A binder at this site has to cover a mostly hydrophobic surface, spread over helices, strands and loops, while accommodating the charged side chains scattered across it. The target is immunity protein 22 of a polymorphic toxin system from Actinomycetes, and the binder is a 117-residue nanobody. All structures and binding effects here are computed; nothing is measured.

Target sequence: MSSDFGFWKRGTGDPAEIFDRLAEGDTSDLASDPGVKRFRDGLLVRWADIEDVLEPSTFDLEDSPDDALTYVLLTLSVRQLDYLPEILSMAKDNGLVGFSGVAGEPI

Starting nanobody: EVQLVESGGGLVQPGGSLTLSCAASGFVSNIVIDAWYRQAPGKKRELVAFIFGDGKIHYMDSVKGRFTISRDNAKNSVYLQMNSLRAEDTAVYYCAAFIRGTIDISWGQGTLVTVSS

Predicted structure:
């Protein structure tokens, strides 16, 4: 899976490596924090169309319910990038850190 | 850290044109998206256009066909050509840079565009 942004609170190691492992489904570098779930829930309330681009999905949580407290990955559509400044502000308000994995060459 | 400086704002009549410029300095190699946002009085800041490092571009529907975003990598500069300006385009325009590896946005100071007869 290709994700644009990863968000977490408690991560061990280099943020780029954490993000790469998350993109492969590996959360071994991360610990649970309520701030992650508050952020996730805030996103789902704020934008009706964000559920489709948010991981962990409702289906993912059937097998790994604690992942809702561990991370958020977003694979935003082009139209949903309008939400981005508010999304980043919400992440900061919940004390999260993260990594931008947006496709594209650095300038 | 990336610093952004906008220029080119001003007063223009409806139907007129302006070119906004955004010069980037500092650690510019970390920029993955350049964007223009605007904020009209009493409204939330909204996306106008953005360009990815690979050259992919997106416009808000309200500006498609009238505005063009472009980038000159040699000058580390991003431009917004605004044509067929309308009163509702009146806003402070901000350039923004999304930086690889962080969830922070670098913002410029803003440049005022007033469309009025």
């Amino acid at each position: 899976m290709s994700s644009d942004f990863g968000f977490w609170k408690r991560g061990t190691g280099d943020p780029a490596e954490i993000f790469d492992r998350l993109a492969e489904g590996d959360t071994s570098d991360l610990a649970s924090d309520p701030g992650v779930k508050r952020f996730r829930d805030g996103l789902l309330v704020r934008w009706a169309d964000i559920e489709d681009v948010l991981e962990p999905s409702t289906f993912d949580l059937e097998d790994s319910p604690d992942d809702a407290l561990t991370y958020v990955l977003l694979t935003l559509s082009v139209r949903q990038l309008d939400y981005l400044p508010e999304i980043l502000s919400m992440a900061k308000d919940n004390g999260l850190v993260g990594f931008s994995g947006v496709a594209g060459e650095p300038i | 850290e990336v610093q952004l400086v906008e220029s080119g704002g001003g007063l223009v009549q409806p139907g007129g044109s302006l070119t906004l410029s955004c010069a980037a300095s500092g650690f510019v190699s970390n920029i993955v998206i350049d964007a223009w946002y605007r904020q009209a009085p009493g409204k939330k800041r909204e996306l106008v256009a953005f360009i990815f490092g690979d050259g992919k571009i997106h416009y808000m529907d309200s500006v498609k066909g009238r505005f063009t975003i472009s980038r000159d990598n040699a000058k580390n500069s991003v431009y917004l050509q605004m044509n067929s300006l309308r009163a509702e385009d009146t806003a402070v325009y901000y350039c923004a840079a999304f930086i690889r590896g962080t969830i922070d946005i670098s913002w410029g100071q803003g440049t005022l565009v007033t469309v009025s007869s």

Numbering runs sequentially along each chain, not by an antibody scheme. At the start, binder Y37, L47, F50, F98, I103 and I105 cover a helical stretch of the target between L81 and K92. Every mutation is in the binder, and each variant is compared with its parent, the best design so far.

## Variant 1: S29M

For this binder, S29M is predicted to hinder binding. Binder S29, in CDR1, only grazes target P106 and I107, and the longer methionine finds no lasting partner. Binder E46 also comes close to target D82, a pairing of negative charges that may contribute to the loss. The parent stays.

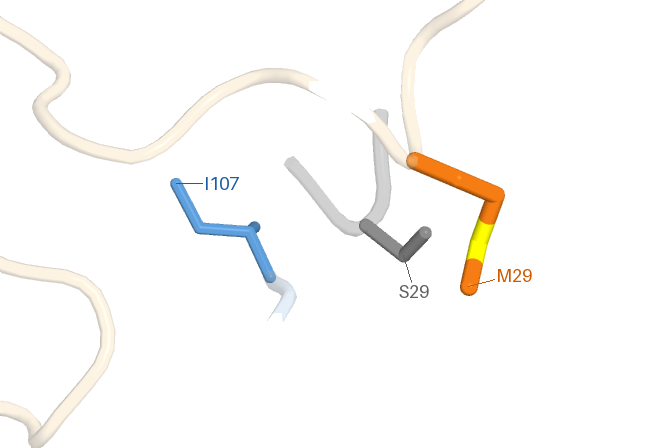
S29M beside target I107, with the old side chain in gray, the new one in orange and the target in blue. Dashes in these pictures mark polar contacts in a single prediction; some don't hold up in repeat predictions, and the text doesn't count them.

## Variant 2: R100L/G101F

The R100L/G101F variant engages the target less strongly than the parent in the model and is dropped. These CDR3 residues originally brush target G98, F99 and P106. Leucine now rests on target F99 and phenylalanine on target P15, but binder I103 loses its packing against target K92. The added hydrophobic contact may come at the cost of shifting the loop, though neither mutation can be blamed alone.

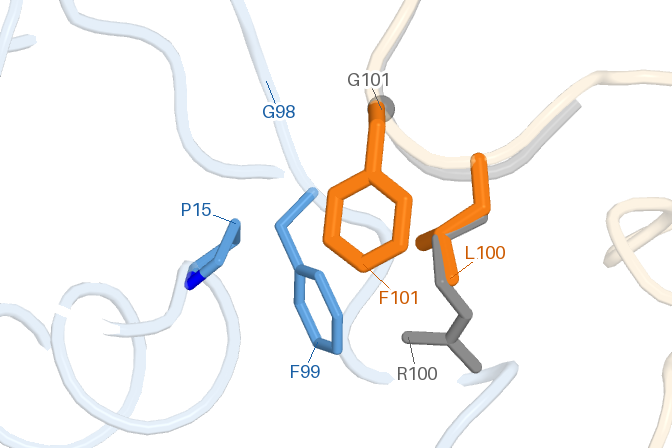
R100L/G101F with target P15, G98 and F99, the old binder laid onto the new pose.

## Variant 3: G101I

With G101I, the binder is expected to hold the target more loosely. The glycine lies lightly against target G98 and F99, whereas the isoleucine variant cannot be placed reliably. A β-branched residue may restrict a backbone that glycine leaves flexible, but there are no dependable contacts to confirm this. Glycine stays.

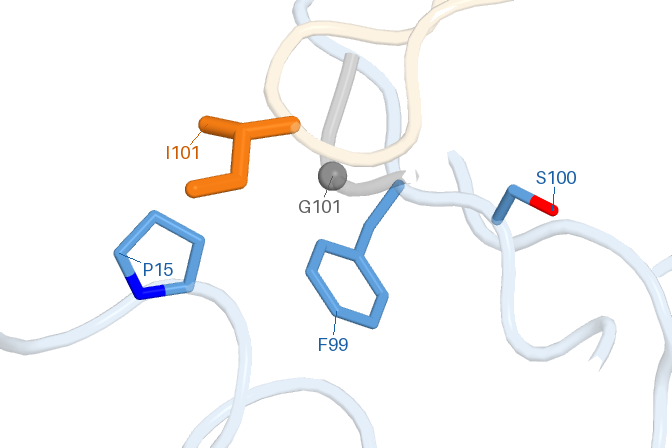
G101I with target P15, F99 and S100.

## Variant 4: S29I/R100A

If you make S29I/R100A, predicted binding goes down. Both original residues are peripheral: binder S29 skims target P106 and I107, and binder R100 skims target F99 and P106. The variant has no trustworthy bound structure, so contacts cannot explain the loss or divide it between the mutations. Neither is kept.

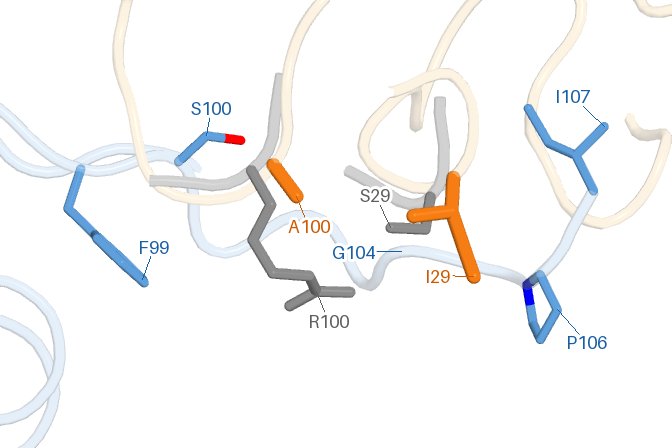
S29I/R100A with target F99, S100, G104, P106 and I107.

## Variant 5: H58F/G101I

Together, H58F/G101I hinder computed binding. In CDR2, phenylalanine keeps the histidine's contact with target V78 and adds target L81, while binder I101 now lies against target F99. This extra packing does not account for a loss. G101I is unfavorable alone and may be responsible here too, which leaves the effect of H58F open. The parent is unchanged.

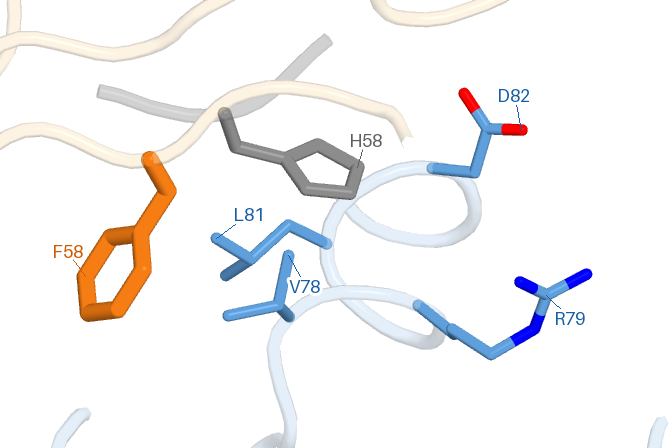
H58F with target V78, R79, L81 and D82.

## Variant 6: D104W

The D104W variant is predicted to engage the target far less strongly than the parent. Binder D104, in CDR3, leans on target K92 and forms a salt bridge with it. Tryptophan removes the negative charge and adds a bulky ring, and the model no longer settles on a bound arrangement. The lost charge pair is a likely cause, although crowding could also matter. Aspartate stays.

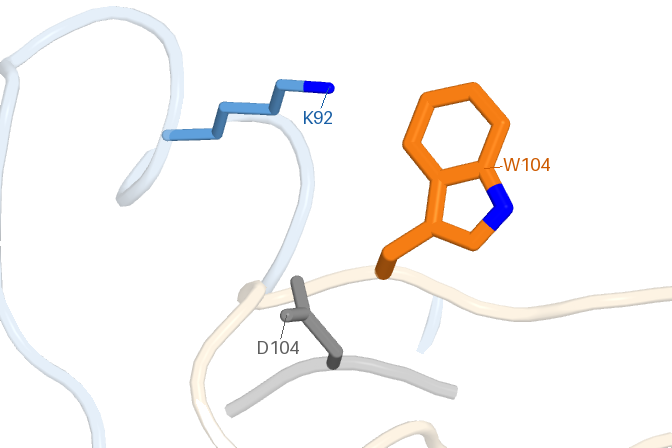
D104W with target K92.

## Variant 7: F98Y

With F98Y, the modelled binder holds the target far more tightly, and this variant becomes the parent. The CDR3 ring sits on target L84 and L88 both before and after. The gains appear elsewhere: binder V32 meets target I107, binder K56 meets target V102, and binder H58 meets target M1. Tyrosine preserves the aromatic face that suits these leucines, and its hydroxyl may alter how the whole nanobody seats, though no hydrogen bond from it is identified.

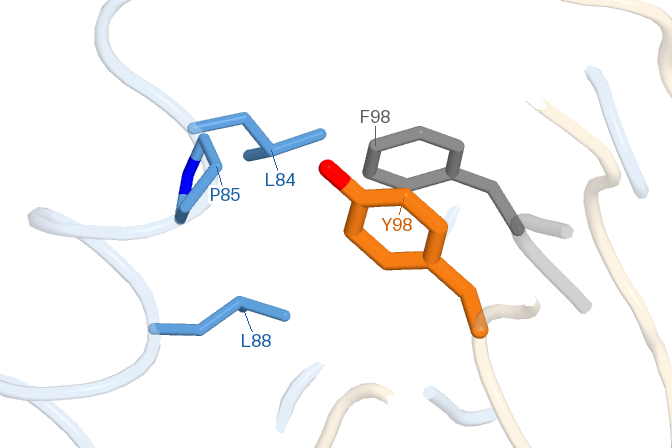
F98Y with target L84, P85 and L88.

## Variant 8: H58L

If you make H58L, predicted binding stays about where it is. In this parent, binder H58 contacts target M1, V78 and L81 and hydrogen-bonds to target S3. Leucine retains only the contact with target M1, which suggests that the other interactions bring little net benefit. The mutation is not carried forward.

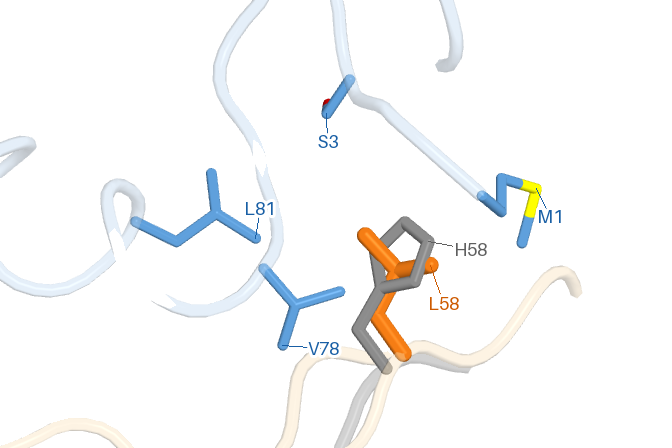
H58L with target M1, S3, V78 and L81.

## Variant 9: F52W

F52W hinders binding in the model. Binder F52, in CDR2, rests on target V102 and A103, while the larger indole reaches target S3, F5 and V102. Meanwhile, binder K56 leaves target V102, binder M60 leaves target R79, and binder H58 loses its hydrogen bond to target S3. Making room for tryptophan appears to disturb the surrounding interface, and phenylalanine stays.

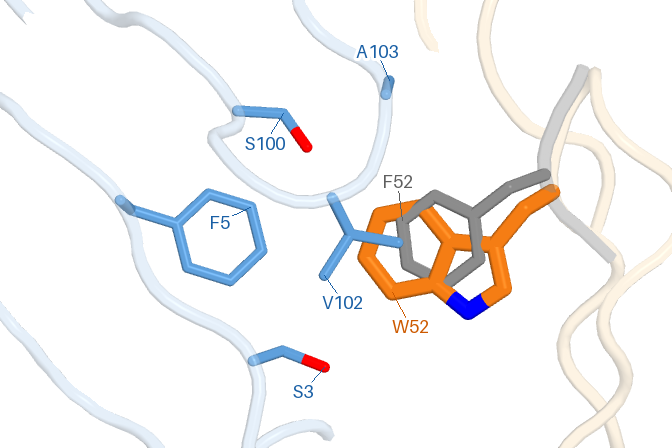
F52W with target S3, F5, S100, V102 and A103.

## Variant 10: D54N

The D54N variant is computed to engage the target more strongly than the parent, and replaces it. The CDR2 aspartate makes only glancing contact with target V102, whereas asparagine hydrogen-bonds to that residue's backbone. The amide is similar in size but uncharged, and it can donate a hydrogen bond. That probably outweighs the loss of contact between binder H58 and target M1.

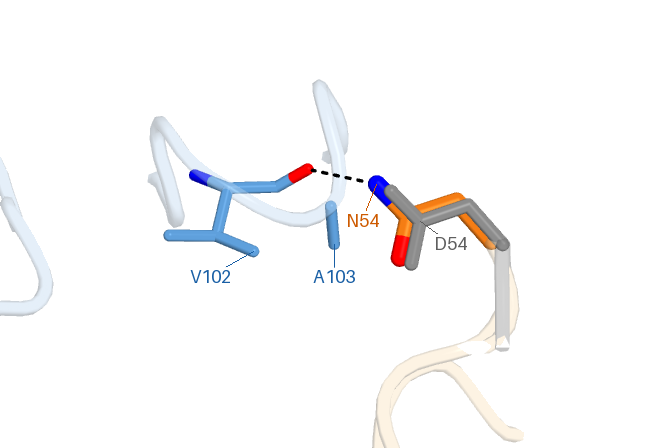
D54N with target V102 and A103.

## Variant 11: I33Y/I103T

With I33Y/I103T, predicted binding is far looser, and the pair is dropped. Binder I33, in CDR1, hardly reaches target F5 and S100. Binder I103, in CDR3, nestles among target F7, L88, A91, K92 and V97, with a main-chain hydrogen bond to target I107. The variant yields no reliable complex. A small polar threonine plausibly suits that mostly hydrophobic pocket poorly, but the bulkier tyrosine could also be at fault.

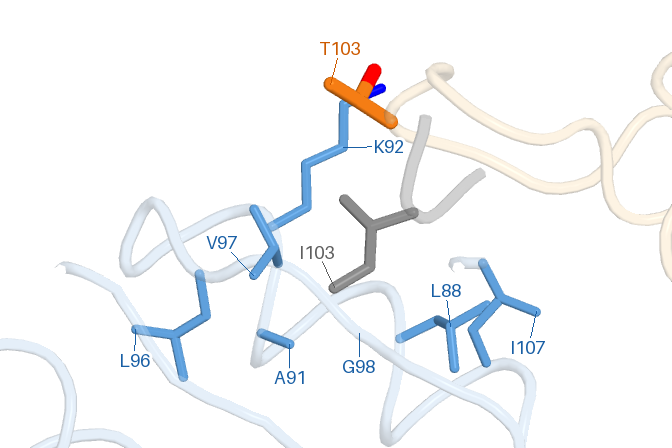
I103T with target L88, A91, K92, V97 and I107, the variant laid onto the earlier design's pose.

## Variant 12: H58A/I103L

If you make H58A/I103L, modelled binding goes up, and both mutations pass into the parent. Binder A58 keeps contact with target V78 but gives up target L81. Binder L103 retains target A91 and K92 and the main-chain bond to target I107, and now also packs against that isoleucine. It no longer rests on target F7, L88 or V97, and binder I105 also leaves target L88.

The gain therefore does not come from more extensive contacts. Leucine may fit more comfortably beside the paired backbones, or alanine may relieve crowding, but the two effects are not separated.

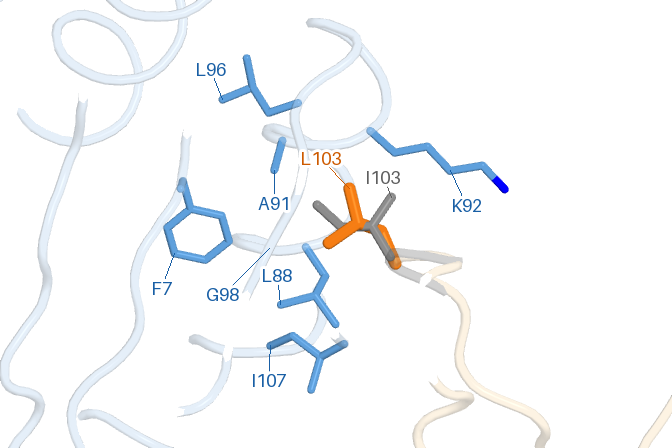
I103L with target F7, L88, A91, K92 and I107.

## Variant 13: F52Y/T102V

For this binder, F52Y/T102V is predicted to be roughly neutral. Tyrosine keeps the contact with target V102 and adds target A103. Valine, like the similarly shaped threonine it replaces in CDR3, only brushes target K92 and I107. Both mutations seem to leave the fit largely intact, and the parent stands.

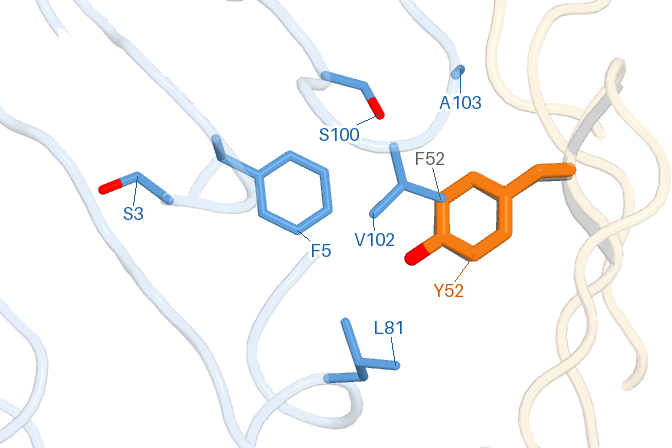
F52Y with target S3, F5, L81, S100, V102 and A103.

## Variant 14: F52M/N54V

In the model, the F52M/N54V variant engages the target about as strongly as the parent. Methionine takes over the packing against target V102, while valine loses the backbone hydrogen bond and makes no persistent contact. Methionine may compensate, or the benefit of D54N may owe more to removing a charge than to adding a bond. Neither mutation is kept.

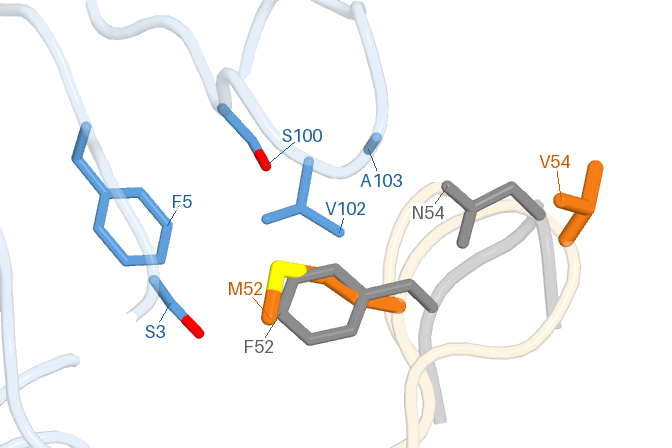
F52M/N54V with target S3, F5, S100, V102 and A103.

## Variant 15: G101R

With G101R, the nanobody is expected to bind much like the parent, which is retained. Binder G101 now forms a main-chain hydrogen bond with target P106, and arginine preserves it while resting against the proline. Glycine is thus not essential in this parent. A flexible side chain may fit more easily than isoleucine, although G101I belongs to a different background.

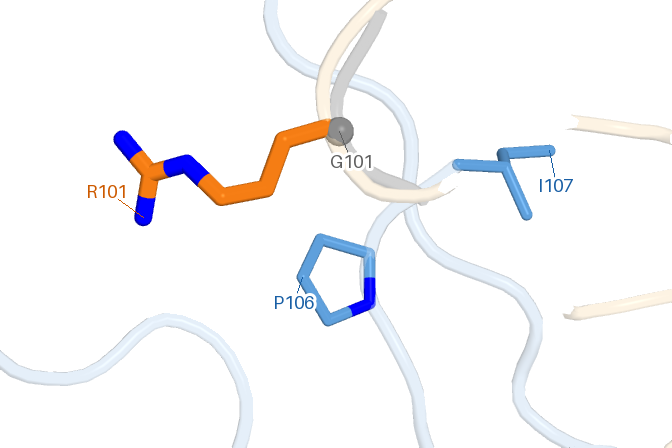
G101R with target P106 and I107.

## Variant 16: I99L

If you make I99L, computed binding stays put. Either isomer at this CDR3 position scarcely reaches target I107. Binder I105 regains its contact with target L88 without evident benefit, and the parent is unchanged.

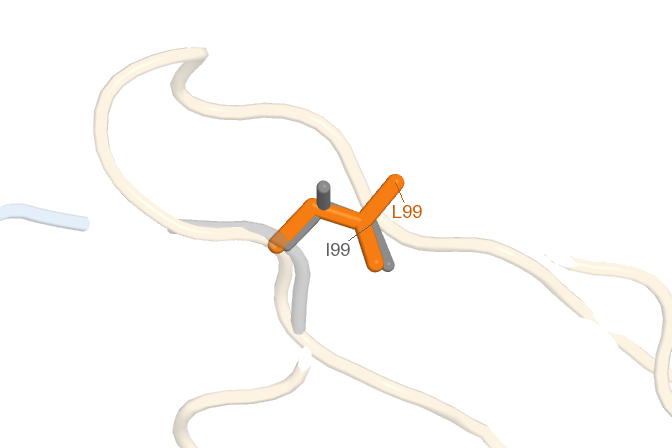
I99L, with no target residue close enough to be drawn.

## The resulting design

The best design overall is variant 12, which carries D54N/H58A/F98Y/I103L. It is predicted to bind far better than the start, and its interface is modelled with confidence.

Final sequence: EVQLVESGGGLVQPGGSLTLSCAASGFVSNIVIDAWYRQAPGKKRELVAFIFGNGKIAYMDSVKGRFTISRDNAKNSVYLQMNSLRAEDTAVYYCAAYIRGTLDISWGQGTLVTVSS

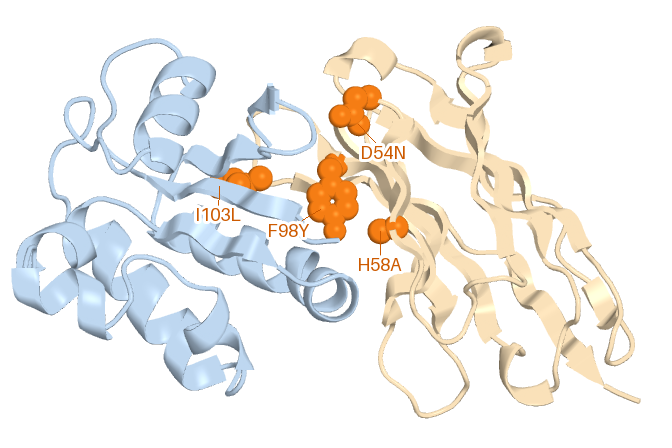
The whole final complex, with the target in pale blue, the binder in pale orange and the side chains that differ from the start as orange spheres.

## What the target wants

The predictions favor hydrophobic cover for the target's helical face, where binder Y37, L47, F50, Y98 and I105 lie over target L81, L84, P85 and L88. Tyrosine at binder position 98 gives the clearest gain from a single mutation. Near target K92, they favor an aliphatic residue at binder 103 and a salt-bridging aspartate at binder 104, with the advantage of binder L103 shown only alongside A58. The backbones of binder residues 101 and 103 pair with target P106 and I107, and binder R100 forms a salt bridge with target E105.

Around target V102, the models prefer an uncharged residue at binder 54, with asparagine the best supported. Phenylalanine serves at binder 52, and tyrosine and methionine are tolerated there within double mutants. The predictions argue against tryptophan at binder 52 or 104, the I33Y/I103T pair and, at least in the starting design, the hydrophobic replacements tried at binder 29, 100 and 101.